Engineer: The target is the bacterial flagellar secretion chaperone FliS: MNTMKEANMRPSMYRNNVNKYAAVQNEAALEDASPHKLIQMLMSGFLMRVNAAKGAIDRGDFEGKSEQISKAIAIVGGLTDGLNAEEGGEIAENLSNLYSYINNRLFQASSENDIAILDEVAGLMRELKEAWDAIPERYL

The starting nanobody is: QLQLVESGGGLVQAGGSMRLSCAASGSISSYVMGWHRQAPGKQRELVAAISDDVGIYDDSVKGRFTISRDNTKNTVYLQMNSLKVEDTAVYYCARYEFGSGHRVYWGQGTQVTVSS

The predicted pose of the binder on its target:
Amino acid sequence: MNTMKEANMRPSMYRNNVNKYAAVQNEAALEDASPHKLIQMLMSGFLMRVNAAKGAIDRGDFEGKSEQISKAIAIVGGLTDGLNAEEGGEIAENLSNLYSYINNRLFQASSENDIAILDEVAGLMRELKEAWDAIPERYL
Amino acid sequence: QLQLVESGGGLVQAGGSMRLSCAASGSISSYVMGWHRQAPGKQRELVAAISDDVGIYDDSVKGRFTISRDNTKNTVYLQMNSLKVEDTAVYYCARYEFGSGHRVYWGQGTQVTVSS
């Protein structure tokens, strides 16, 4: 059910693909503001929201859980909007598929109050964030 | 061409509050919006961003500043509380387009001065 999408997004695939994608985005940049920092903040915000949703489930605060998951979904929307589909090619498509998968899993986690699904999506985002944080400065 | 116009800046005492507004000439509803600031002699820095209705903040302002938006008015707000002299800067509204060119649309800025 979820195996094909997880198999497509191994950690080594993220690092190489993220470096290439960052080079495309930065080559096209026309302003002083770097998208790299904004995307780092979005990824950190996502992880905070998922962790808060886990805590809410643990204490039986299911309305608070729904609020945190809705906010996590909104952050993924911002990450999706940050993709350059026209110039990012297959890499942008793979990231878009990952973000869509994460959103579908978040809907399911909220419906079932399933912390294991929250751990799964946090793990996927953490791996992506580690690759994003490690982008060599020459690509920024 | 999209235009962003900031307002609400001025002089405020340390510990005080101020609310900035950013009126866009076009739709903001599908875009990440943000506020940056540039203090004298420093580089422009990202202060806060909003994705849909979720605010995300630099550590220097977390807990004191709140970003919000009203998509029906194409307006973004920055509520600044517990202001410090270090918050003195020109504040710029931004709309991010991550597509072709990584374009960022900037406003002209509004001065915020925090007096001790």
């Amino acid at each position: 059910m979820n195996t094909m999408k997880e198999a497509n997004m191994r950690p080594s695939m993220y690092r190489n693909n993220v470096n290439k994608y960052a080079a495309v985005q930065n080559e096209a940049a026309l302003e002083d503001a770097s998208p790299h920092k904004l995307i780092q903040m979005l990824m950190s915000g996502f992880l905070m929201r998922v962790n808060a949703a886990k805590g809410a489930i643990d204490r039986g605060d299911f309305e608070g859980k729904s609020e945190q998951i809705s906010k996590a979904i909104a952050i993924v929307g911002g990450l999706t909007d940050g993709l350059n589909a026209e110039e990012g090619g297959e890499i942008a498509e793979n990231l878009s598929n990952l973000y869509s998968y994460i959103n579908n899993r978040l809907f399911q986690a909220s419906s079932e109050n399933d912390i294991a699904i929250l751990d799964e999506v946090a793990g996927l985002m953490r791996e992506l964030k580690e690759a994003w944080d490690a982008i060599p400065e020459r690509y920024l | 061409q999209l235009q962003l116009v900031e307002s609400g800046g001025g002089l405020v005492q340390a510990g005080g509050s101020m609310r900035l507004s950013c009126a866009a000439s076009g739709s903001i509803s599908s875009y990440v919006m943000g506020w940056h600031r540039q203090a004298p002699g420093k580089q422009r820095e990202l202060v806060a961003a909003i994705s849909d209705d979720v605010g995300i903040y630099d550590d220097s302002v977390k807990g004191r500043f709140t970003i919000s938006r009203d998509n029906t008015k194409n307006t973004v707000y920055l509520q600044m509380n517990s202001l410090k002299v270090e918050d003195t800067a020109v504040y710029y509204c931004a709309r991010y387009e991550f597509g072709s060119g990584h374009r960022v649309y900037w406003g002209q800025g509004t001065q915020v001065t925090v007096s001790s």

Where do they meet?

Analyst: On a mostly helical surface, with target Leu38, Met41, Leu42 and Ile75 forming a hydrophobic patch. Numbering sequentially along each chain, binder Val32 in CDR1, framework Leu46, and Val54 and Ile56 in CDR2 cover that patch. In CDR3, Tyr96 meets target Leu38, Phe98 reaches target Asp81 and Gly82, and His102 lies against target Gln25, Ala29 and Pro35. All structures and outcomes here are computed, with nothing measured in a lab.

Engineer: The first trial is A49M with G55Y. True or false: it binds about as well as our baseline, the starting design?

Analyst: False; predicted binding is far worse. Binder Ala49 and Gly55 only graze target Leu38 and Arg49, respectively, and the variant cannot be placed reliably. These small CDR2 residues may leave little room for bulk, though neither mutation is isolated.

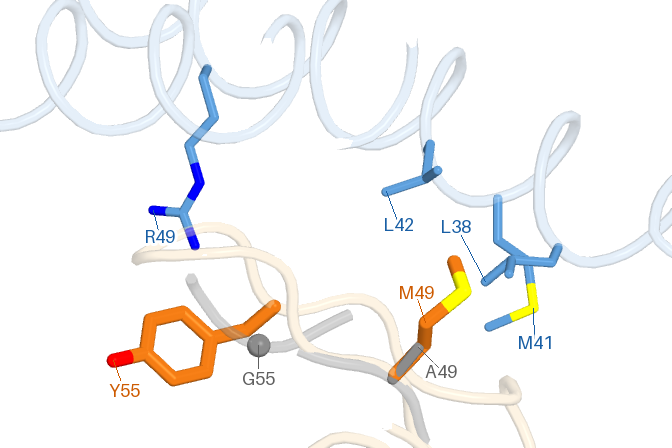
A49M and G55Y overlaid on the baseline pose, with old side chains gray, new ones orange, and target Leu38, Met41, Leu42 and Arg49 blue. Throughout, dashed lines are the polar contacts of just the one model drawn; the discussion ignores those that don't recur across predictions.

Engineer: Would binding be better or worse after V54W and Y96F?

Analyst: Far worse, by prediction. Binder Val54 rests against target Lys71 and Ile75, and binder Tyr96 against target Leu38, but the variant has no dependable pose. Tryptophan may be too large, or the tyrosine hydroxyl may matter.

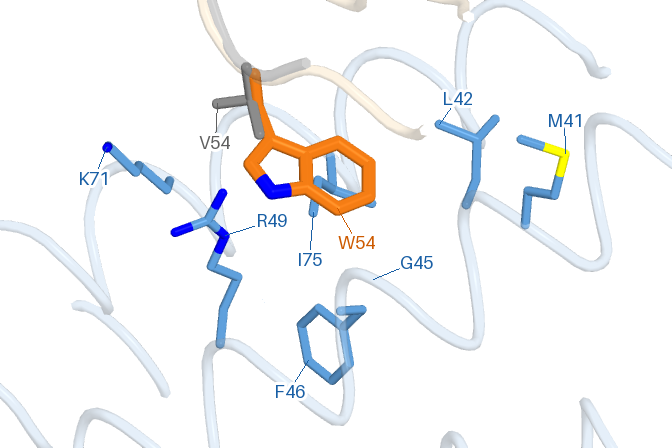
V54W overlaid on the baseline pose, near target Arg49, Lys71 and Ile75.

Engineer: Characterise the effect of I56L with H102F.

Analyst: Favourable: predicted binding improves, and this becomes the baseline. Binder Leu56 keeps target Met41 and Leu42 but leaves Ile75. Binder Phe102 trades target Gln25 for Ala33 and Ser34 and forms a backbone hydrogen bond with target Leu30, which binder Arg103 now also contacts. A less polar ring plausibly suits this loop, but either mutation could contribute.

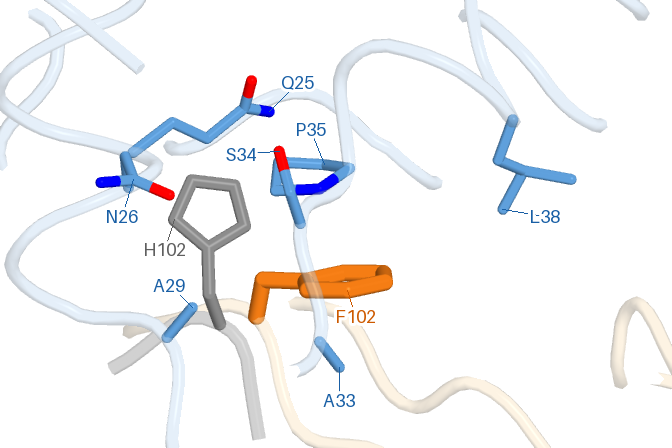
H102F beside target Gln25, Ala29, Ala33, Ser34 and Pro35.

Engineer: True or false: F102L with R103F leaves binding about equal?

Analyst: False; it is predicted to bind worse. Binder Leu102 retains the backbone bond but loses target Ser34, while binder Phe103 meets target Leu30 as arginine does. Leucine may cover the loop less fully than a ring.

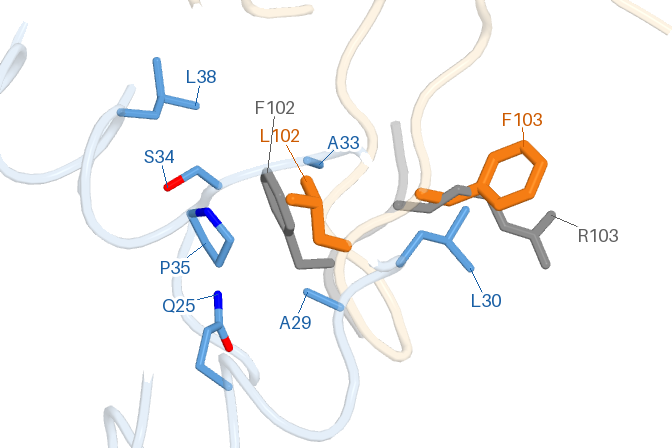
F102L and R103F near target Ala29, Leu30, Ser34 and Pro35.

Engineer: Better or worse after V54D and R103V?

Analyst: Far worse, as modelled. Binder Asp54 gains a salt bridge to target Arg49 and keeps Lys71 but loses Ile75, and binder Val103 lets go of target Leu30. The new charge pair apparently cannot repay the lost packing.

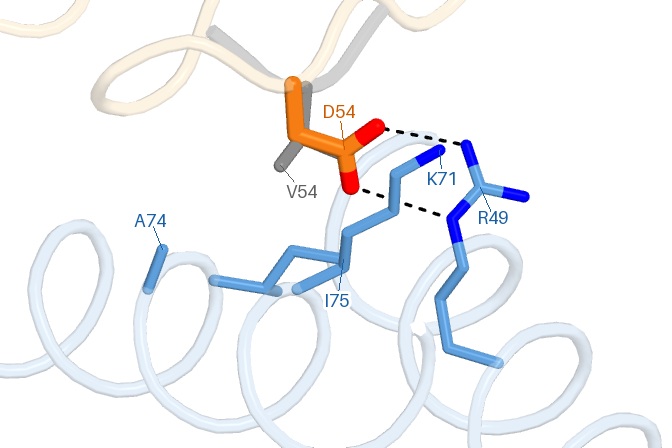
V54D among target Arg49, Lys71, Ala74 and Ile75.

Engineer: What is the effect of L56I with Y57R?

Analyst: Unfavourable: predicted binding suffers. Binder Ile56 regains target Ile75, and binder position 57 only brushes target Met41 with either side chain. The contacts do not explain the drop.

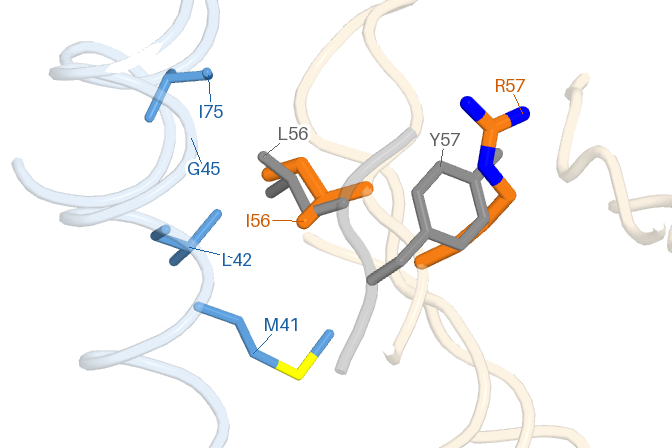
L56I and Y57R near target Met41, Leu42, Gly45 and Ile75.

Engineer: True or false: V32I with F102Y binds about like the baseline?

Analyst: False; it is predicted to bind better, and both mutations carry forward. Binder Ile32 settles against target Leu38 and Gly78, which valine scarcely reaches in the baseline, so its extra carbon may fill a gap. Binder Tyr102 keeps target Ala29, Ser34 and Pro35 but loses Ala33 and the Leu30 backbone bond.

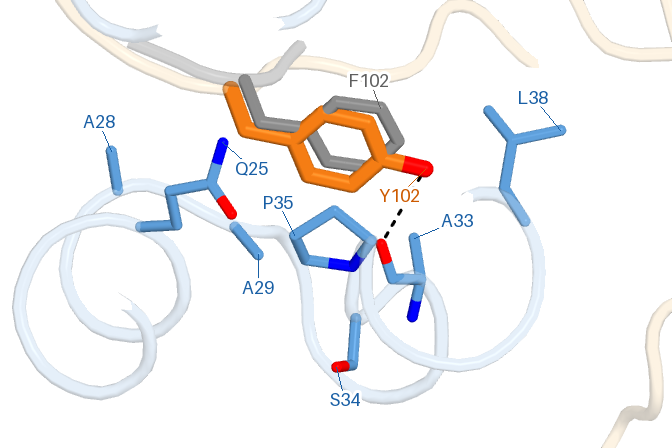
F102Y beside target Ala29, Ala33, Ser34 and Pro35.

Engineer: Would L56M with D58I bind better or worse?

Analyst: Neither; predicted binding is similar, so the baseline stays. Binder Met56 adds target Gly45 and Ile75, but replacing binder Asp58 removes a salt bridge to target Lys37. Binder Ile32 also loses target Leu38. Gains and losses may cancel.

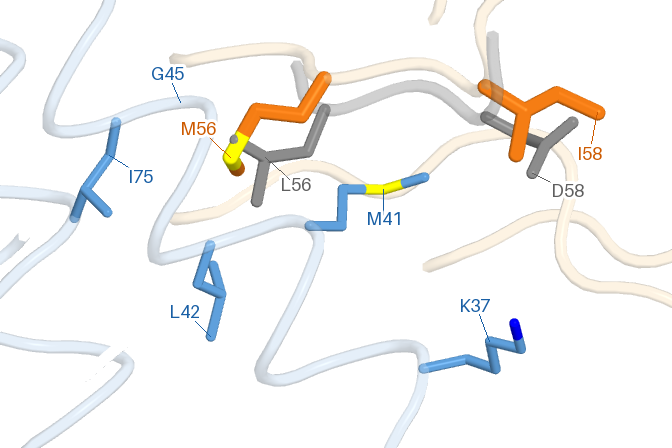
L56M and D58I near target Lys37, Met41, Gly45 and Ile75.

Engineer: Characterise G55A.

Analyst: Strongly unfavourable in the prediction. Like glycine, binder Ala55 only skims target Arg49. Binder Ile32 loses target Leu38, but the previous trial tolerates that, so contacts explain little. CDR2 may need a backbone shape that glycine adopts most easily, which would also fit the G55Y result.

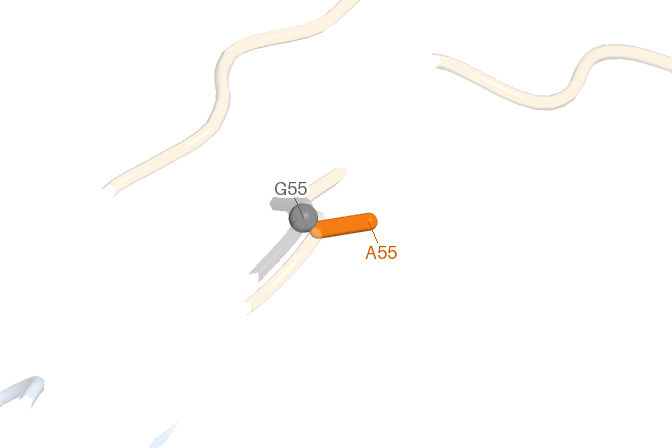
G55A in the binder, with no target residue close enough to draw.

Engineer: True or false: F98Y with V104L binds about as well as the baseline?

Analyst: True, as predicted, and neither is kept. The pose shifts: binder Tyr98 holds target Asp81 but loses Gly82, and binder Leu104 gives up valine's faint touch on target Ala33. Binder Gly99 and Gly101 gain backbone hydrogen bonds to target Asp81 and Gly82, perhaps offsetting binder Tyr102's loss of target Ala29 and Ser34.

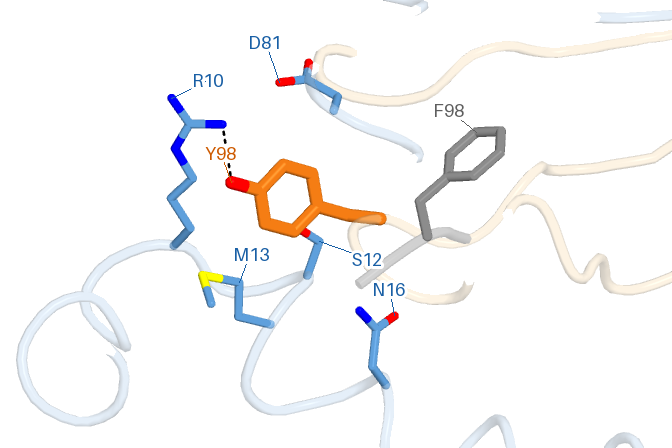
F98Y, with the baseline overlaid on the new pose, near target Arg10, Met13, Asn16 and Asp81.

Engineer: Better or worse after Y102F alone?

Analyst: Neither; binding is expected to be similar, and Tyr102 stays. Binder Phe102 recovers target Ala33 and the Leu30 backbone bond. The hydroxyl seems dispensable, which points to V32I as the source of the earlier gain.

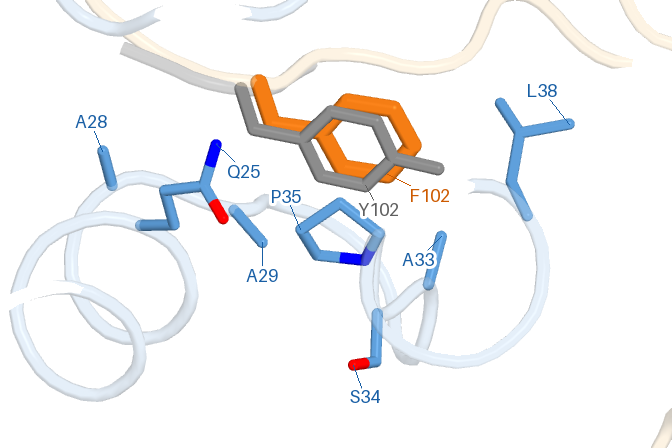
Y102F beside target Ala29, Ala33, Ser34 and Pro35.

Engineer: What effect does Y57K have?

Analyst: Neutral: predicted binding is essentially unaltered, and the baseline stands. Either side chain sits at the fringe of target Met41, so binder position 57 seems tolerant. Since it accepts a positive charge, L56I becomes the likelier cause of the drop seen with Y57R.

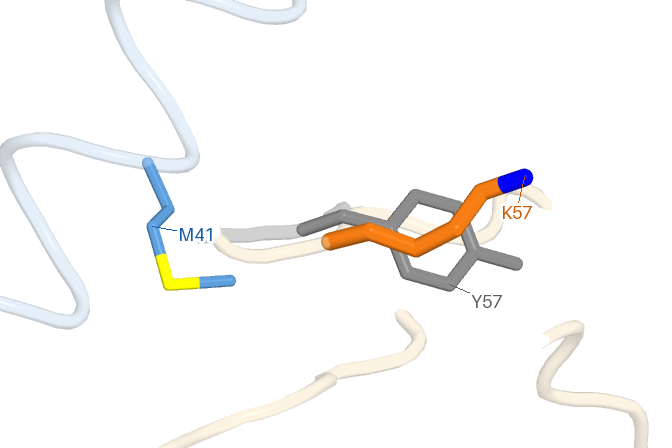
Y57K near target Met41.

Engineer: True or false: I32T with L56Y matches the baseline?

Analyst: False; computed binding is far worse. Binder Ile32 covers target Leu38 and Gly78, and binder Leu56 covers target Met41 and Leu42, whereas the variant's placement is uncertain. Threonine is smaller and more polar, tyrosine bulkier, and either could disrupt the hydrophobic fit.

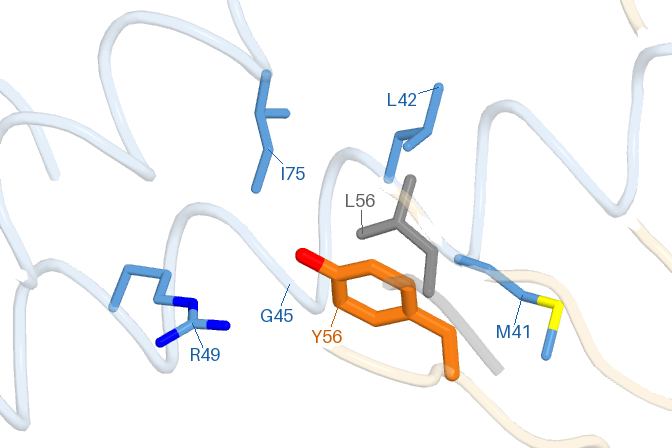
L56Y near target Met41, Leu42, Gly45, Arg49 and Ile75.

Engineer: Would V54G with Y102F help or hurt?

Analyst: It hurts predicted binding greatly. No trustworthy pose emerges. Y102F alone is neutral, which implicates V54G: glycine has no side chain to lay against target Lys71 and Ile75. Together with the tryptophan and aspartate variants, this suggests binder position 54 needs a compact hydrophobic residue.

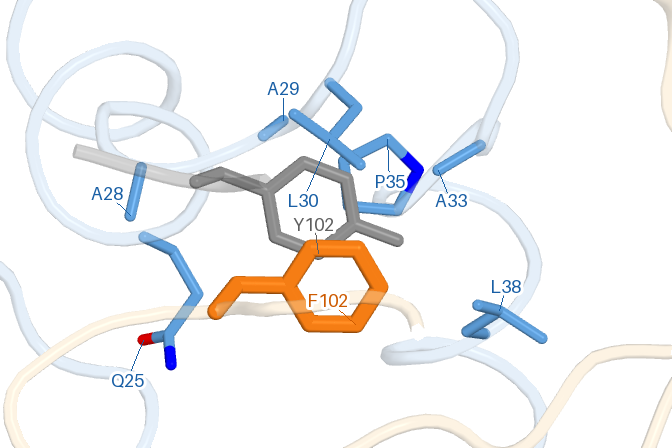
Y102F near target Ala29, Leu30, Ala33 and Pro35.

Engineer: Characterise A49F with Y57W.

Analyst: Unfavourable: modelled binding falls sharply. Binder Phe49 presses on target Leu38, Met41 and Leu42, where alanine makes little contact, while binder Trp57 stays peripheral. Binder Leu46 loses target Lys37. The ring at 49 may wedge the surfaces apart, as methionine might, though neither is tested alone.

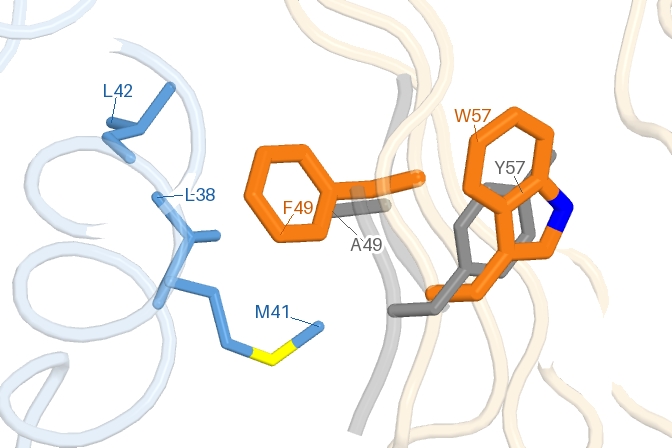
A49F and Y57W near target Leu38, Met41 and Leu42.

Engineer: True or false: I32H with Y57F leaves binding about equal?

Analyst: True, by prediction, so the baseline holds. Binder His32 loses target Leu38 but stays against Gly78 and hydrogen-bonds to its backbone, which may compensate. Binder Phe57, like tyrosine, hardly reaches target Met41.

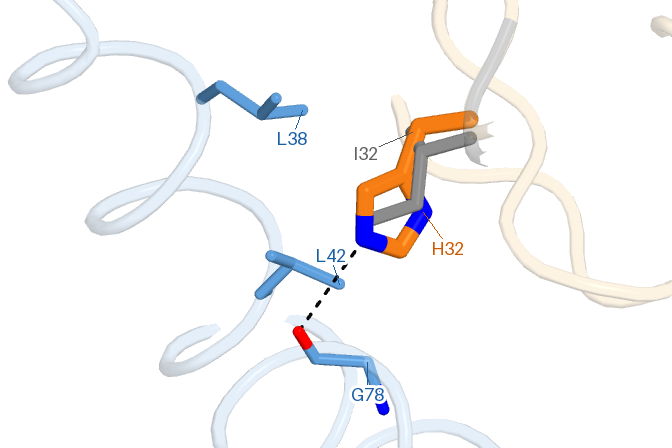
I32H beside target Leu38, Leu42 and Gly78.

Engineer: Better or worse after S51V?

Analyst: Better, in the prediction, and it becomes the baseline. Binder Ser51 hydrogen-bonds to the target backbone in the starting design, but by now only grazes target Leu42, Ala74 and Gly78. Valine nestles against target Leu42 and Ile75, probably replacing an underused hydroxyl with useful nonpolar surface.

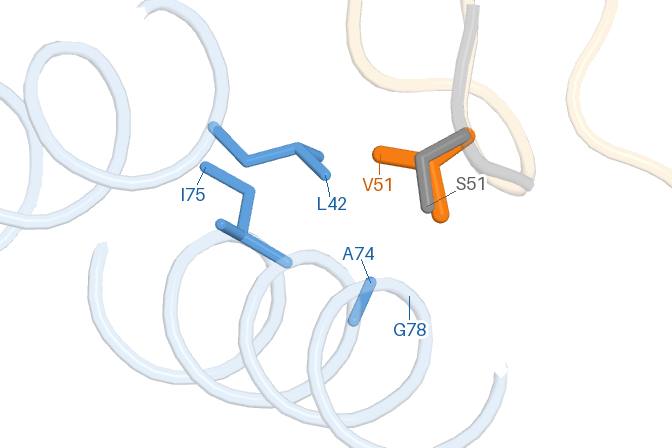
S51V among target Leu42, Ala74, Ile75 and Gly78.

Engineer: What is the effect of Y96E with R103Y?

Analyst: Very unfavourable for predicted binding. Binder Tyr96 and Arg103 lie against target Leu38 and Leu30, respectively, and the variant finds no convincing pose. A carboxylate beside hydrophobic Leu38 is a plausible cause, but R103Y may share the blame.

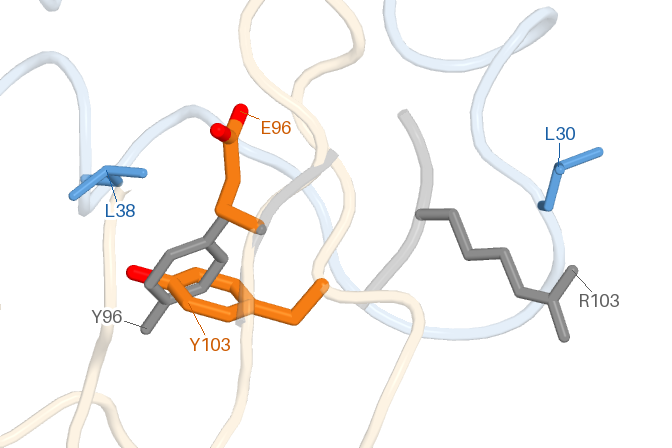
Y96E and R103Y overlaid on the baseline pose, near target Leu30 and Leu38.

Engineer: Which design ranks highest overall?

Analyst: The one carrying V32I, S51V, I56L and H102Y, with a confidently modelled interface and far better predicted binding than the start: QLQLVESGGGLVQAGGSMRLSCAASGSISSYIMGWHRQAPGKQRELVAAIVDDVGLYDDSVKGRFTISRDNTKNTVYLQMNSLKVEDTAVYYCARYEFGSGYRVYWGQGTQVTVSS

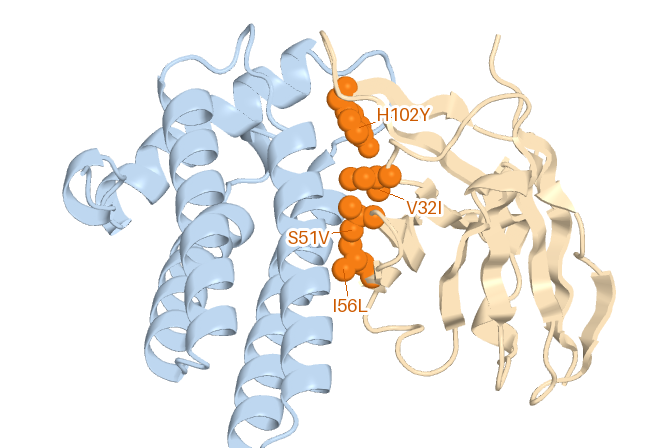
The whole final complex, with the target pale blue, the binder pale orange and side chains that differ from the start as orange spheres.

Engineer: What does this target want from a binder?

Analyst: The predictions favour medium-sized aliphatic side chains on the helical patch: binder Ile32 on target Leu38 and Gly78, and binder Val51, Val54 and Leu56 around target Met41, Leu42 and Ile75. Histidine appears tolerable at 32. Against the target loop from Ala29 to Ser34, they favour phenylalanine or tyrosine at binder position 102.

The favoured design also retains binder Leu46 and Tyr96 on target Leu38, binder Asp58 paired with target Lys37, binder Phe98 on target Asp81 and Gly82, and binder Arg103 on target Leu30, though none is tested alone. Binder position 57 looks permissive.

The predictions argue against replacing binder Gly55 or Val54 and, less certainly because the mutations come paired, against bulk at 49, tyrosine at 56, threonine at 32 or negative charge at 96.